# Swapping antibody side chains against an archaeal RelE/ParE toxin

The target is an archaeal toxin of the RelE/ParE family, from a type II toxin-antitoxin system, and the sequence may cover just one domain. The binder is an antibody Fv.

Target: MWELKETEEFEVQFHRLSGDIQERFEEQFKQVQEDPYSIGKPLGYKWFRELKNGGIRVYYLIYDEQVLVLFVGTSDKKNQQTVINIIKHNLKMFKDFIEKGEKKL

Starting design: VH: QVQLQQSGPELEKPGASVKISCKASGYTSTNADMNWVKQSHGKSLEWIGLIDPDDGETSYNQKFRGKATLTVDKSSSTAYMDLLSLTSEDSAVYFCARLEYNDSFRDYWGSGTPVTVSS VL: DIELTQSPAIMSASPGEKVTMTCSASSSVVAVHWYQQKSGTSPKRWIYDTSSLASGVPGRFSGSGSGNSYSLTISSVEAEDDATYYCQQALEDPLTFGSGTKVEIK

The predicted pose of the binder on its target:
């Protein structure tokens, strides 16, 4: 089973979603926890993926060595590319956080 | 197994337009974008853009904005690329490809559609 | 746009030789993917995430690198390796491919 972690930014964004949308994603998070490669659309890398419900996207990174998934952001359809670009420019920061295991991001 | 079948070779005049098709069959997963790639004779590959087959959303290489238009017909599992205002610089082989597949990160490419623009 | 420059553009090798080609990015990228294209065919992903072999790729192939410098190595080249190899980055849009390295087997 994969360990699931969240950044602070994701946590705030996700909890602002409607309860219905949160529940739909939480069912998908169970699938991610079992096998993060079996669900989610790859976004240029096998380890960077997107889940979609009701026009909302959730983004996650897969770290094989740590057997860990990090949820890093949400977006609507309008802001999708902007959020993807931000995540891609912070990949090193996310990796450093996971390898150190010390701070919540 | 996913197969991508592209329309046949095109010979066109400068200023004309052409529409290239790419029909997906086999595994028809809707989780993978359809990418389009240009290869001029003896040259490298240029990414034109992609289209999400589920909702028709596109992303374009800025170089090809106004040159290429990507569409999809979900009912026939067919993606299309229109090339407008053709010039000799548009002569190339055009590929459709699924570069990111859900489970295995496996790519699938069409066989390519040659387009020749002559005077 | 991130430019990927491959070297050499063309190389010849005899069966059993070790060959190495390079891919240099104009700015740091996270990883590159490599594609093999045989004459008259479509490209195929050959190596992904810098060093992971695609399904069915022989073990004589390897990839390495980081930042803006990457390489593909064939430890003992075979006749079937006669192809052009392209690197590709997915960090920034537009996705870009390298200039290509054509490997000719004598």
């Amino acid at each position: 089973m994969w360990e699931l972690k969240e950044t602070e930014e994701f946590e705030v964004q996700f909890h602002r979603l409607s309860g219905d949308i949160q529940e739909r994603f939480e069912e998908q998070f169970k699938q991610v926890q079992e096998d993060p490669y079996s669900i989610g659309k790859p976004l240029g890398y096998k380890w960077f993926r997107e889940l979609k419900n009701g026009g909302i996207r959730v983004y996650y990174l897969i770290y094989d060595e740590q057997v860990l998934v990090l949820f890093v952001g949400t977006s609507d359809k309008k802001n999708q590319q902007t959020v993807i670009n931000i995540i891609k420019h912070n990949l090193k920061m996310f990796k450093d956080f996971i390898e150190k295991g010390e701070k919540k991001l | 197994q996913v197969q991508l079948q592209q329309s046949g070779p095109e010979l066109e005049k400068p200023g004309a337009s052409v529409k290239i098709s790419c029909k997906a069959s086999g595994y028809t997963s809707t989780n993978a974008d359809m990418n389009w790639v240009k290869q001029s004779h003896g040259k490298s590959l240029e990414w034109i853009g992609l289209i999400d087959p589920d909702d028709g959303e596109t992303s374009y290489n800025q170089k090809f904005r106004g040159k290429a238009t990507l569409t999809v017909d979900k009912s026939s599992s067919t993606a299309y690329m229109d090339l407008l205002s053709l010039t000799s610089e548009d002569s190339a082989v055009y590929f459709c490809a699924r570069l990111e597949y859900n489970d295995s990160f496996r790519d699938y490419w069409g066989s390519g559609t040659p387009v020749t623009v002559s005077s | 746009d991130i430019e990927l420059t491959q070297s050499p553009a063309i190389m010849s090798a005899s069966p059993g030789e070790k060959v190495t080609m390079t891919c240099s990015a104009s700015s740091s990228v996270v990883a590159v993917h490599w594609y093999q294209q045989k004459s008259g065919t479509s490209p195929k992903r050959w190596i992904y995430d810098t060093s992971s072999l695609a399904s069915g790729v022989p073990g004589r192939f390897s990839g390495s690198g980081s930042g803006n410098s990457y390489s593909l190595t064939i430890s003992s080249v075979e006749a079937e390796d006669d192809a052009t190899y392209y690197c590709q980055q997915a960090l920034e849009d537009p996705l870009t491919f390298g200039s290509g390295t054509k490997v000719e087997i004598k």

The site includes a target loop running from G40 to W47, strands carrying R49, K52 and R57, another loop bearing K77, and a helical stretch around K88. Numbering is sequential along each chain, rather than by an antibody scheme.

All structures are computed, and each swap's effect is inferred from a prediction rather than measured. Every trial modifies the incumbent, the best design so far, and is compared with it.

## Trial 1: heavy-chain F105D + light-chain A90M

Heavy-chain F105 lies against target P42, G44, Y45 and K46. Light-chain A90 touches target G44 and Y45, with a backbone hydrogen bond to K88. What do aspartate and methionine do here?

Result: Predicted affinity falls sharply, and no reliable pose emerges. Lost aromatic packing or crowding by methionine could be responsible.

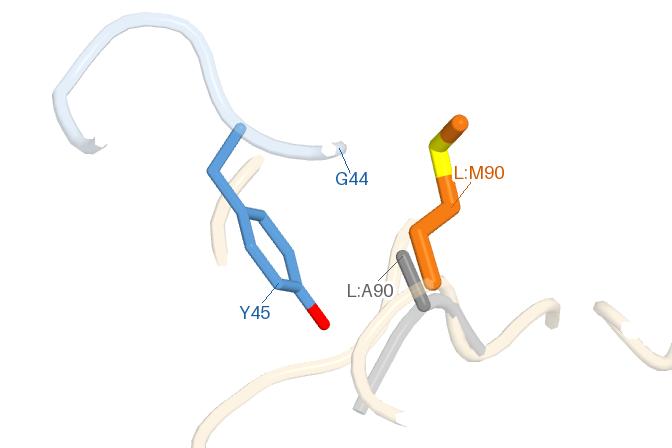
Light-chain A90M beside target G44 and Y45, with the old side chain gray, the new one orange and target residues blue. Each close-up shows one of several predicted models, with close polar atoms joined by dashes; the text goes by what most predictions agree on, which may be fewer bonds.

## Trial 2: light-chain L91I

Light-chain L91 rests on target K88 and makes a backbone hydrogen bond to Y45. Does switching to its isomer matter?

Result: The modelled interface deteriorates badly, leaving the binder's placement uncertain. Isoleucine branches closer to the backbone, which may fit this loop poorly.

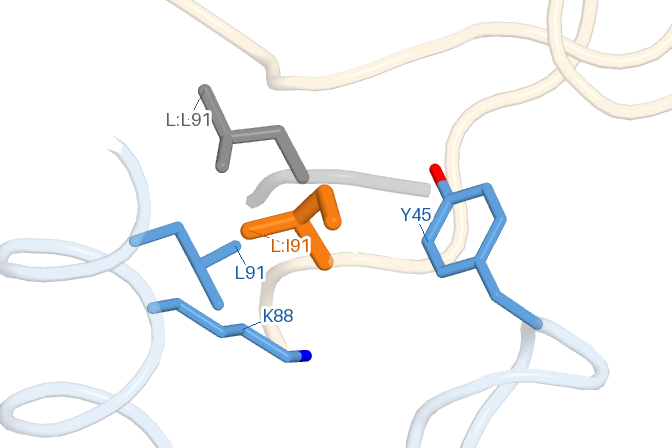
Light-chain L91I with target Y45, K88 and the target's own L91.

## Trial 3: heavy-chain D33R + D52T

Heavy-chain D33 and D52 form salt bridges with target K41 and K52, respectively. What happens when one charge is reversed and the other removed?

Result: Predicted affinity falls steeply. No dependable pose is found, but trading acids for a base and a neutral residue near lysines is a plausible cause.

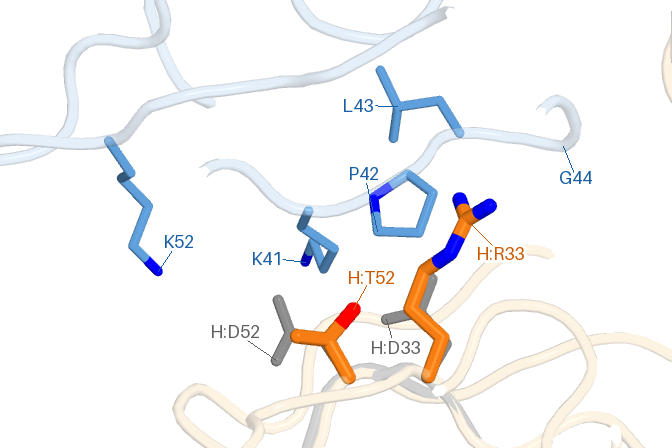
Heavy-chain D33R + D52T near target K41 to G44 and K52.

## Trial 4: heavy-chain N102D

Heavy-chain N102 makes a backbone hydrogen bond to target R49. How does an acid fare beside that arginine?

Result: Predicted affinity holds about level, and the incumbent stays. D102 only grazes target P42 and R49, forming no salt bridge.

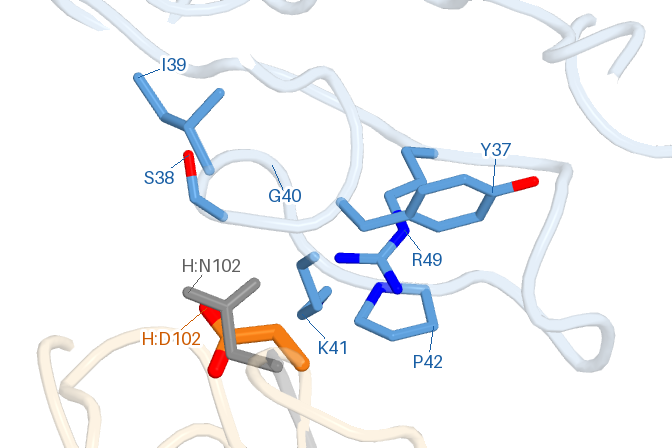
Heavy-chain N102D with target Y37 to P42 and R49.

## Trial 5: light-chain V30I + L91P

Light-chain V30 touches target W47 and L91, while the light-chain's L91 meets target Y45 and K88. What comes of a larger side chain at 30 and a rigid ring at 91?

Result: The modelled interface is about as good as before, so neither swap is kept. I30 additionally reaches target Y45 and K88, and P91 settles against L43 and I84. Light-chain A90 loses its packing on target G44 and Y45, so gains and losses may cancel.

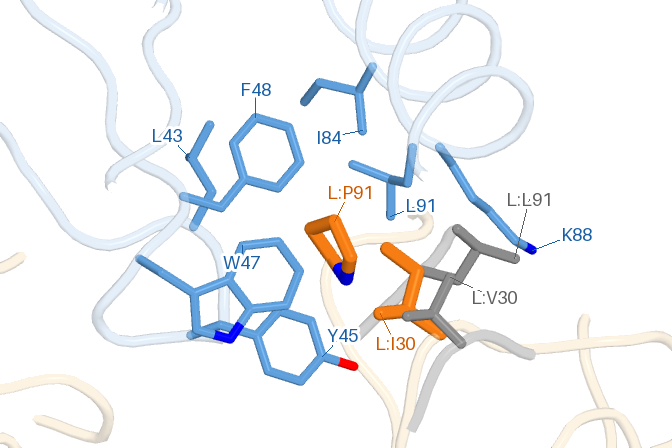
Light-chain V30I + L91P among target L43, Y45, W47, I84 and K88, with the old binder overlaid on the new pose.

## Trial 6: light-chain A31G + L91P

Light-chain A31 leans on target Y45, which light-chain L91 also contacts. What if the same proline comes with a glycine at 31?

Result: The modelled interface improves, and both swaps enter the incumbent. G31 makes a backbone hydrogen bond to target Y45, light-chain H33 gains packing on that tyrosine, and P91 meets target F48 and I84. Removing a methyl may help the binder settle around Y45, though neither swap is tested alone.

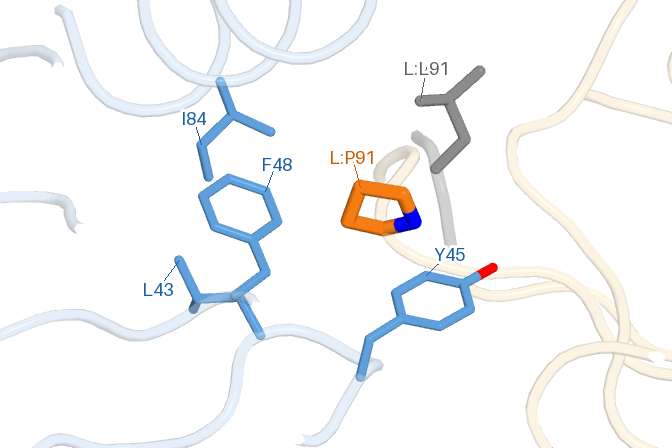
Light-chain L91P with target L43, Y45, F48 and I84, the old binder overlaid on the new pose.

## Trial 7: heavy-chain D55T

In the incumbent, heavy-chain D55 forms a salt bridge with target K52. Can a neutral polar residue stand in?

Result: Predicted affinity falls a long way. T55 has no stable contact with the target, suggesting that the charge pair matters.

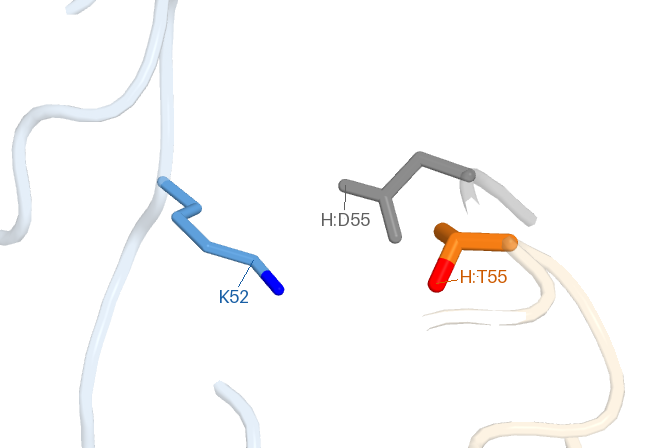
Heavy-chain D55T beside target K52.

## Trial 8: heavy-chain D103N + light-chain D49A

Heavy-chain D103 merely brushes target Y37 and S38. Light-chain D49 sits against target Y45 and hydrogen-bonds to W47. What follows from neutralizing both?

Result: The modelled interface deteriorates severely, with no trustworthy pose. D49 has more to lose and is the likelier cause, but the pair leaves that unresolved.

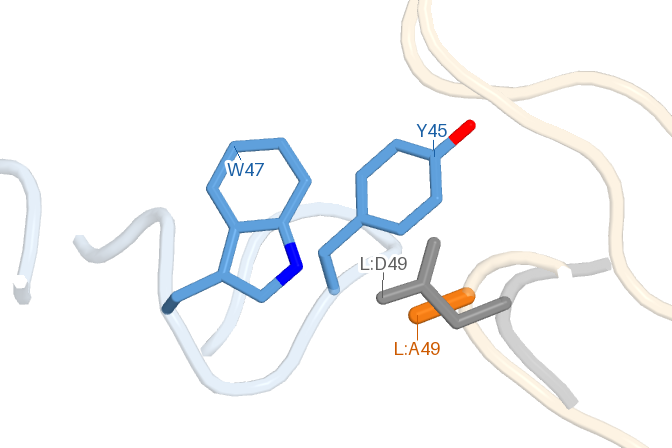
Light-chain D49A with target Y45 and W47.

## Trial 9: heavy-chain F105W + light-chain V30I

Heavy-chain F105 now rests on target K46, and light-chain V30 on target Y45, W47, K88 and L91. How does the interface respond when both grow?

Result: Predicted affinity rises, and the pair is carried forward. W105 spans target P42, Y45 and K46, while I30 keeps the valine's partners. The broader ring may explain the gain, although isoleucine could contribute.

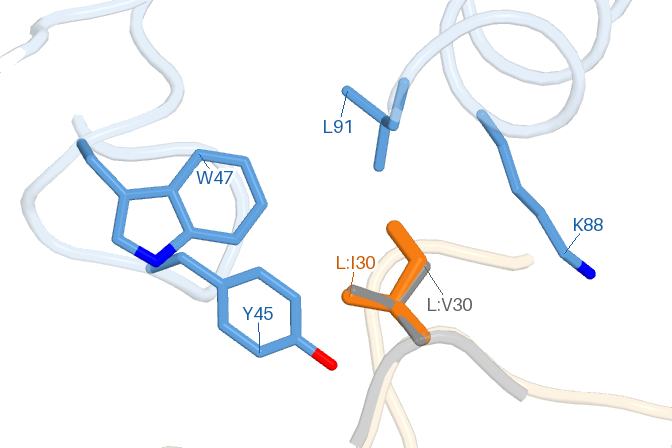
Light-chain V30I among target Y45, W47, K88 and L91.

## Trial 10: heavy-chain E57W

Heavy-chain E57 forms salt bridges with target K52 and R57 and lies along K77. What does a large aromatic do in its place?

Result: There is a large fall in predicted affinity. W57 lies against target Q80 and Q81 instead, and heavy-chain T58 loses its backbone hydrogen bond to K77. Neighbouring binder acids pick up salt bridges, but apparently cannot make up for the glutamate.

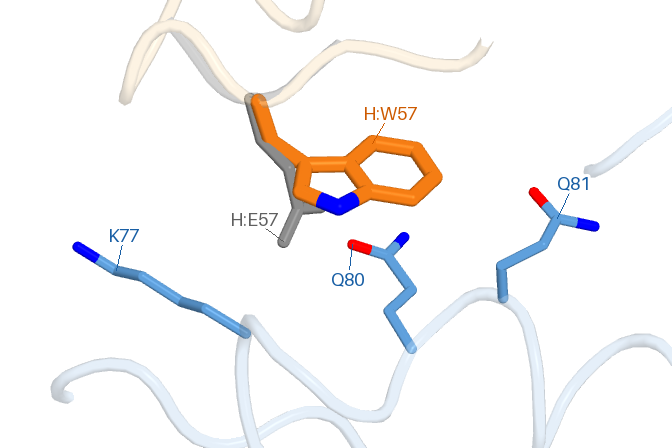
Heavy-chain E57W near target K77, Q80 and Q81, with the old binder overlaid on the new pose.

## Trial 11: light-chain D93Y

Light-chain D93 touches target Q81 and makes a backbone hydrogen bond to it. What happens when this acid becomes tyrosine?

Result: The modelled interface improves, making this the incumbent. Y93 keeps the same contacts, while heavy-chain E100 regains a hydrogen bond to the backbone of target G44. The ring may cover Q81 better, but the local contacts do not explain the gain.

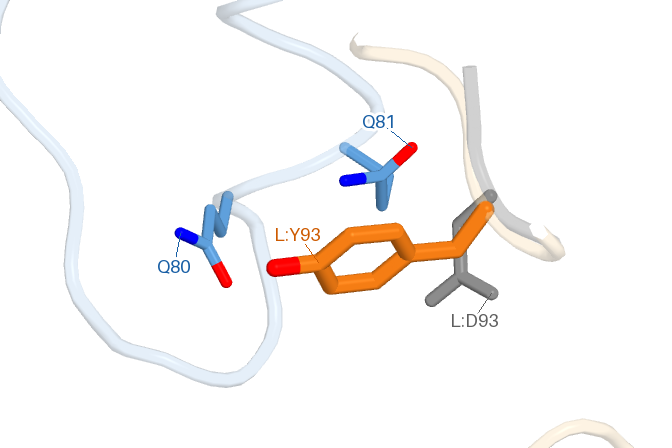
Light-chain D93Y beside target Q80 and Q81.

## Trial 12: light-chain P91S

Light-chain P91 now nestles against target L43 and I84. How does a small, polar serine compare?

Result: Predicted affinity falls heavily. S91 hydrogen-bonds to target Y45 and K88, but proline's packing is gone, as is that of light-chain I30 on target F48. Proline's shape and rigidity seem to matter more than the added bonds.

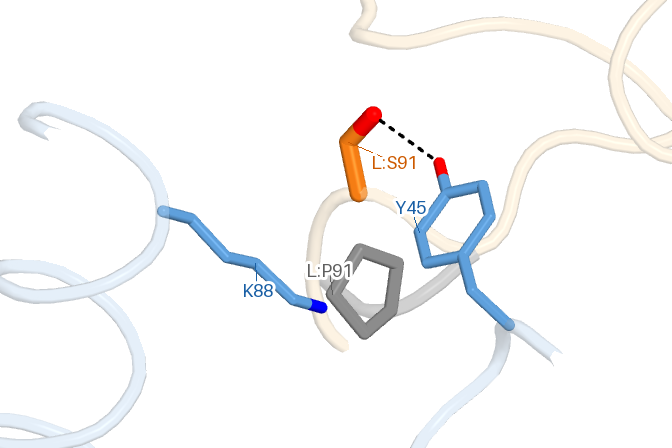
Light-chain P91S with target Y45 and K88, the old binder overlaid on the new pose.

## Trial 13: heavy-chain E100D + N102Y

Heavy-chain E100 hydrogen-bonds to the backbone of target G44, while heavy-chain N102 touches target P42 and hydrogen-bonds to R49. What do a shorter acid and an added ring change?

Result: Predicted affinity scarcely moves, and the incumbent stands. D100 trades its bond for contact with target P42. Y102 lies on target K41 and P42 with a backbone hydrogen bond to R49, perhaps offsetting that loss.

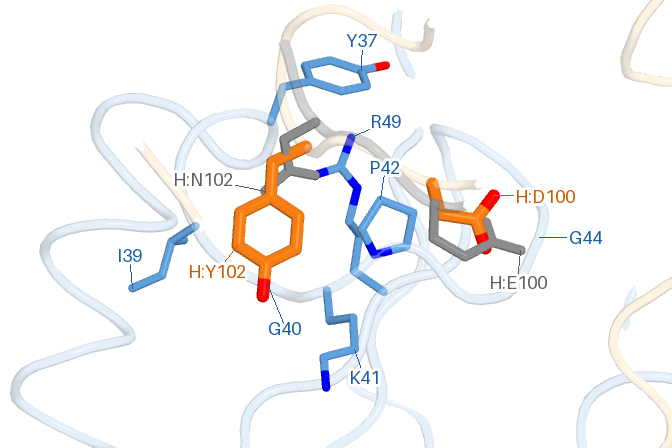
Heavy-chain E100D + N102Y around target K41, P42, G44 and R49.

## Trial 14: light-chain E92T

Light-chain E92 forms a salt bridge with target K88. Is the charge needed?

Result: Predicted affinity is essentially unchanged, and E92 stays. T92 hydrogen-bonds to the same lysine, and light-chain P91 gains a backbone hydrogen bond to target Q81. A neutral polar partner appears sufficient here.

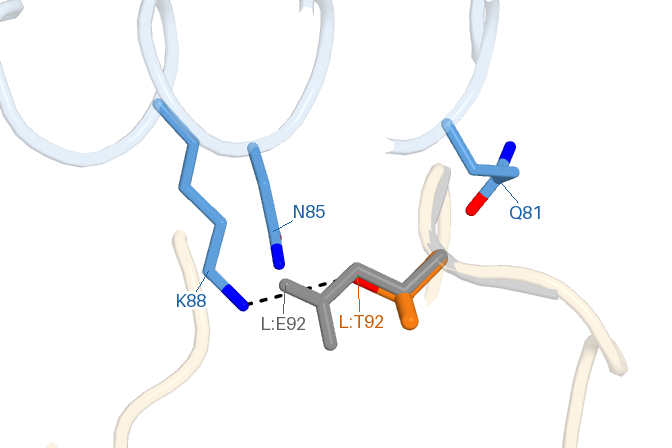
Light-chain E92T with target Q81, N85 and K88.

## Trial 15: heavy-chain D55P + T58V

Heavy-chain D55 pairs with target K52, and heavy-chain T58 makes a backbone hydrogen bond to target K77. What if both become nonpolar?

Result: The modelled interface deteriorates. V58 keeps the backbone bond, but P55 hardly reaches K52, which again points to the lost salt bridge.

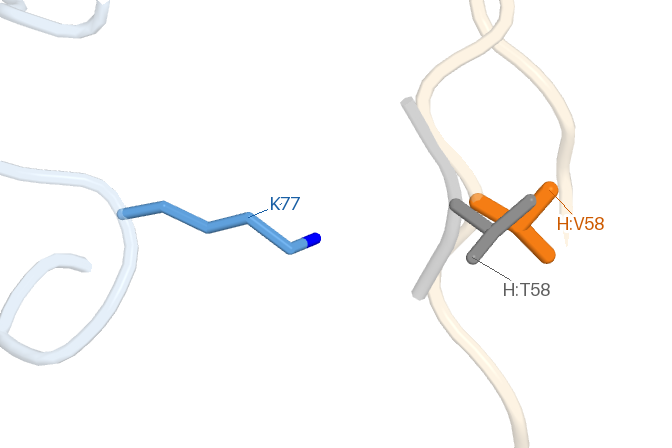
Heavy-chain T58V beside target K77.

## Trial 16: heavy-chain W105D + light-chain G31V

Heavy-chain W105 rests on target K46 in the incumbent, and light-chain G31 has its backbone hydrogen bond to target Y45. How do aspartate and valine fare?

Result: Predicted affinity falls drastically, and the binder cannot be placed with confidence. Losing the ring, crowding Y45 with valine, or both could account for it.

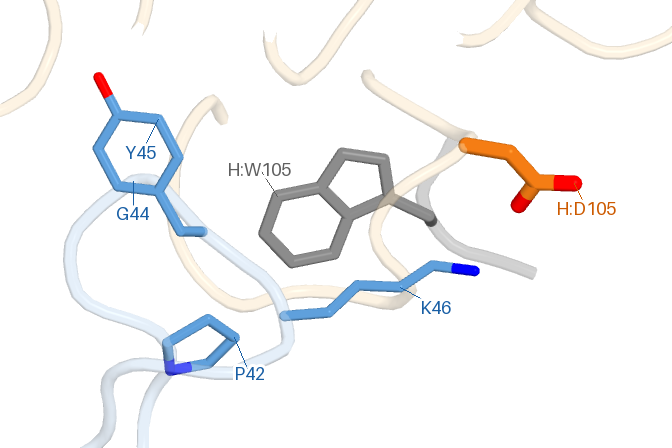
Heavy-chain W105D near target P42, G44, Y45 and K46, with the variant overlaid on the earlier design's pose.

## Trial 17: heavy-chain D33Y + D52V

Heavy-chain D33 and D52 both form salt bridges with target K41, and D52 also pairs with K52. Can uncharged packing residues take over?

Result: The modelled interface deteriorates greatly, and the pose shifts. Y33 meets target M93 and D96, while V52 finds no lasting partner. The acids probably help hold the binder in register.

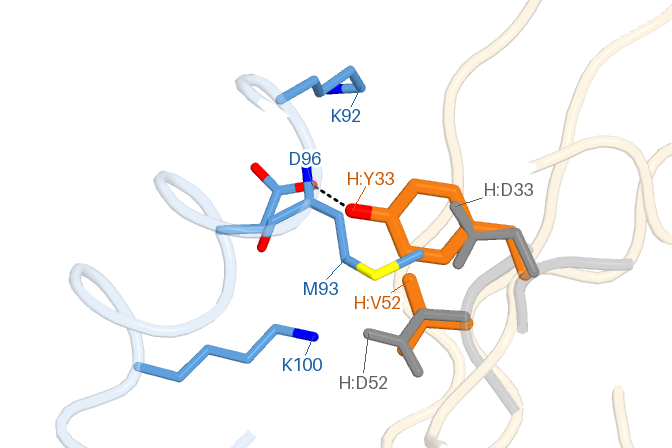
Heavy-chain D33Y + D52V with target K92, M93, D96 and K100, the old binder overlaid on the new pose.

## The design carried forward

The best design overall comes from trial 11 and carries heavy-chain F105W with light-chain V30I + A31G + L91P + D93Y. Its predicted affinity is far above the start's, and its interface is modelled with confidence.

Final design: VH: QVQLQQSGPELEKPGASVKISCKASGYTSTNADMNWVKQSHGKSLEWIGLIDPDDGETSYNQKFRGKATLTVDKSSSTAYMDLLSLTSEDSAVYFCARLEYNDSWRDYWGSGTPVTVSS VL: DIELTQSPAIMSASPGEKVTMTCSASSSVIGVHWYQQKSGTSPKRWIYDTSSLASGVPGRFSGSGSGNSYSLTISSVEAEDDATYYCQQAPEYPLTFGSGTKVEIK

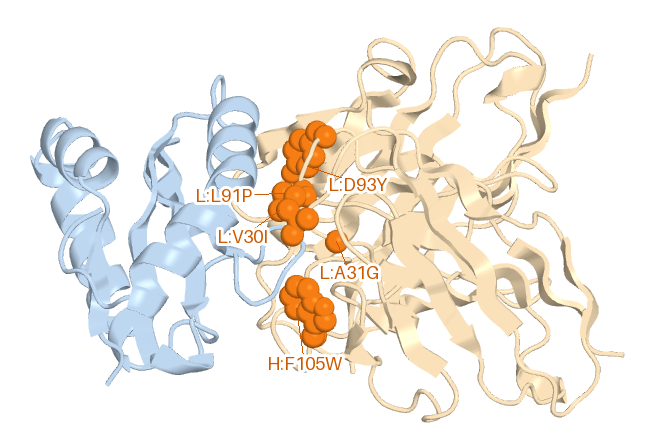
The whole final complex, with the target pale blue, the binder pale orange and side chains that differ from the start as orange spheres.

## What this target wants from a binder

The predictions favor acids at heavy-chain 33, 52, 55 and 57, facing target K41, K52 and R57. Single swaps support D55 and E57, whereas D33 and D52 are tested only together.

Around target L43 to F48 and the nearby helix, they favor a close fit: tryptophan at heavy-chain 105, and light-chain isoleucine at 30, glycine at 31 and proline at 91. These arrive in pairs, so individual credit is uncertain. Light-chain Y93, against target Q81, helps as a single swap, and light-chain D49 seems worth keeping for its bond to target W47. Heavy-chain 100 and 102 and light-chain 92 tolerate the alternatives tried.

The modelling argues against removing the acids that face the basic patch, and against isoleucine or serine at light-chain 91. Aspartate at heavy-chain 105 is also suspect, along with the bulkier residues at light-chain 31 and 90 that accompany it.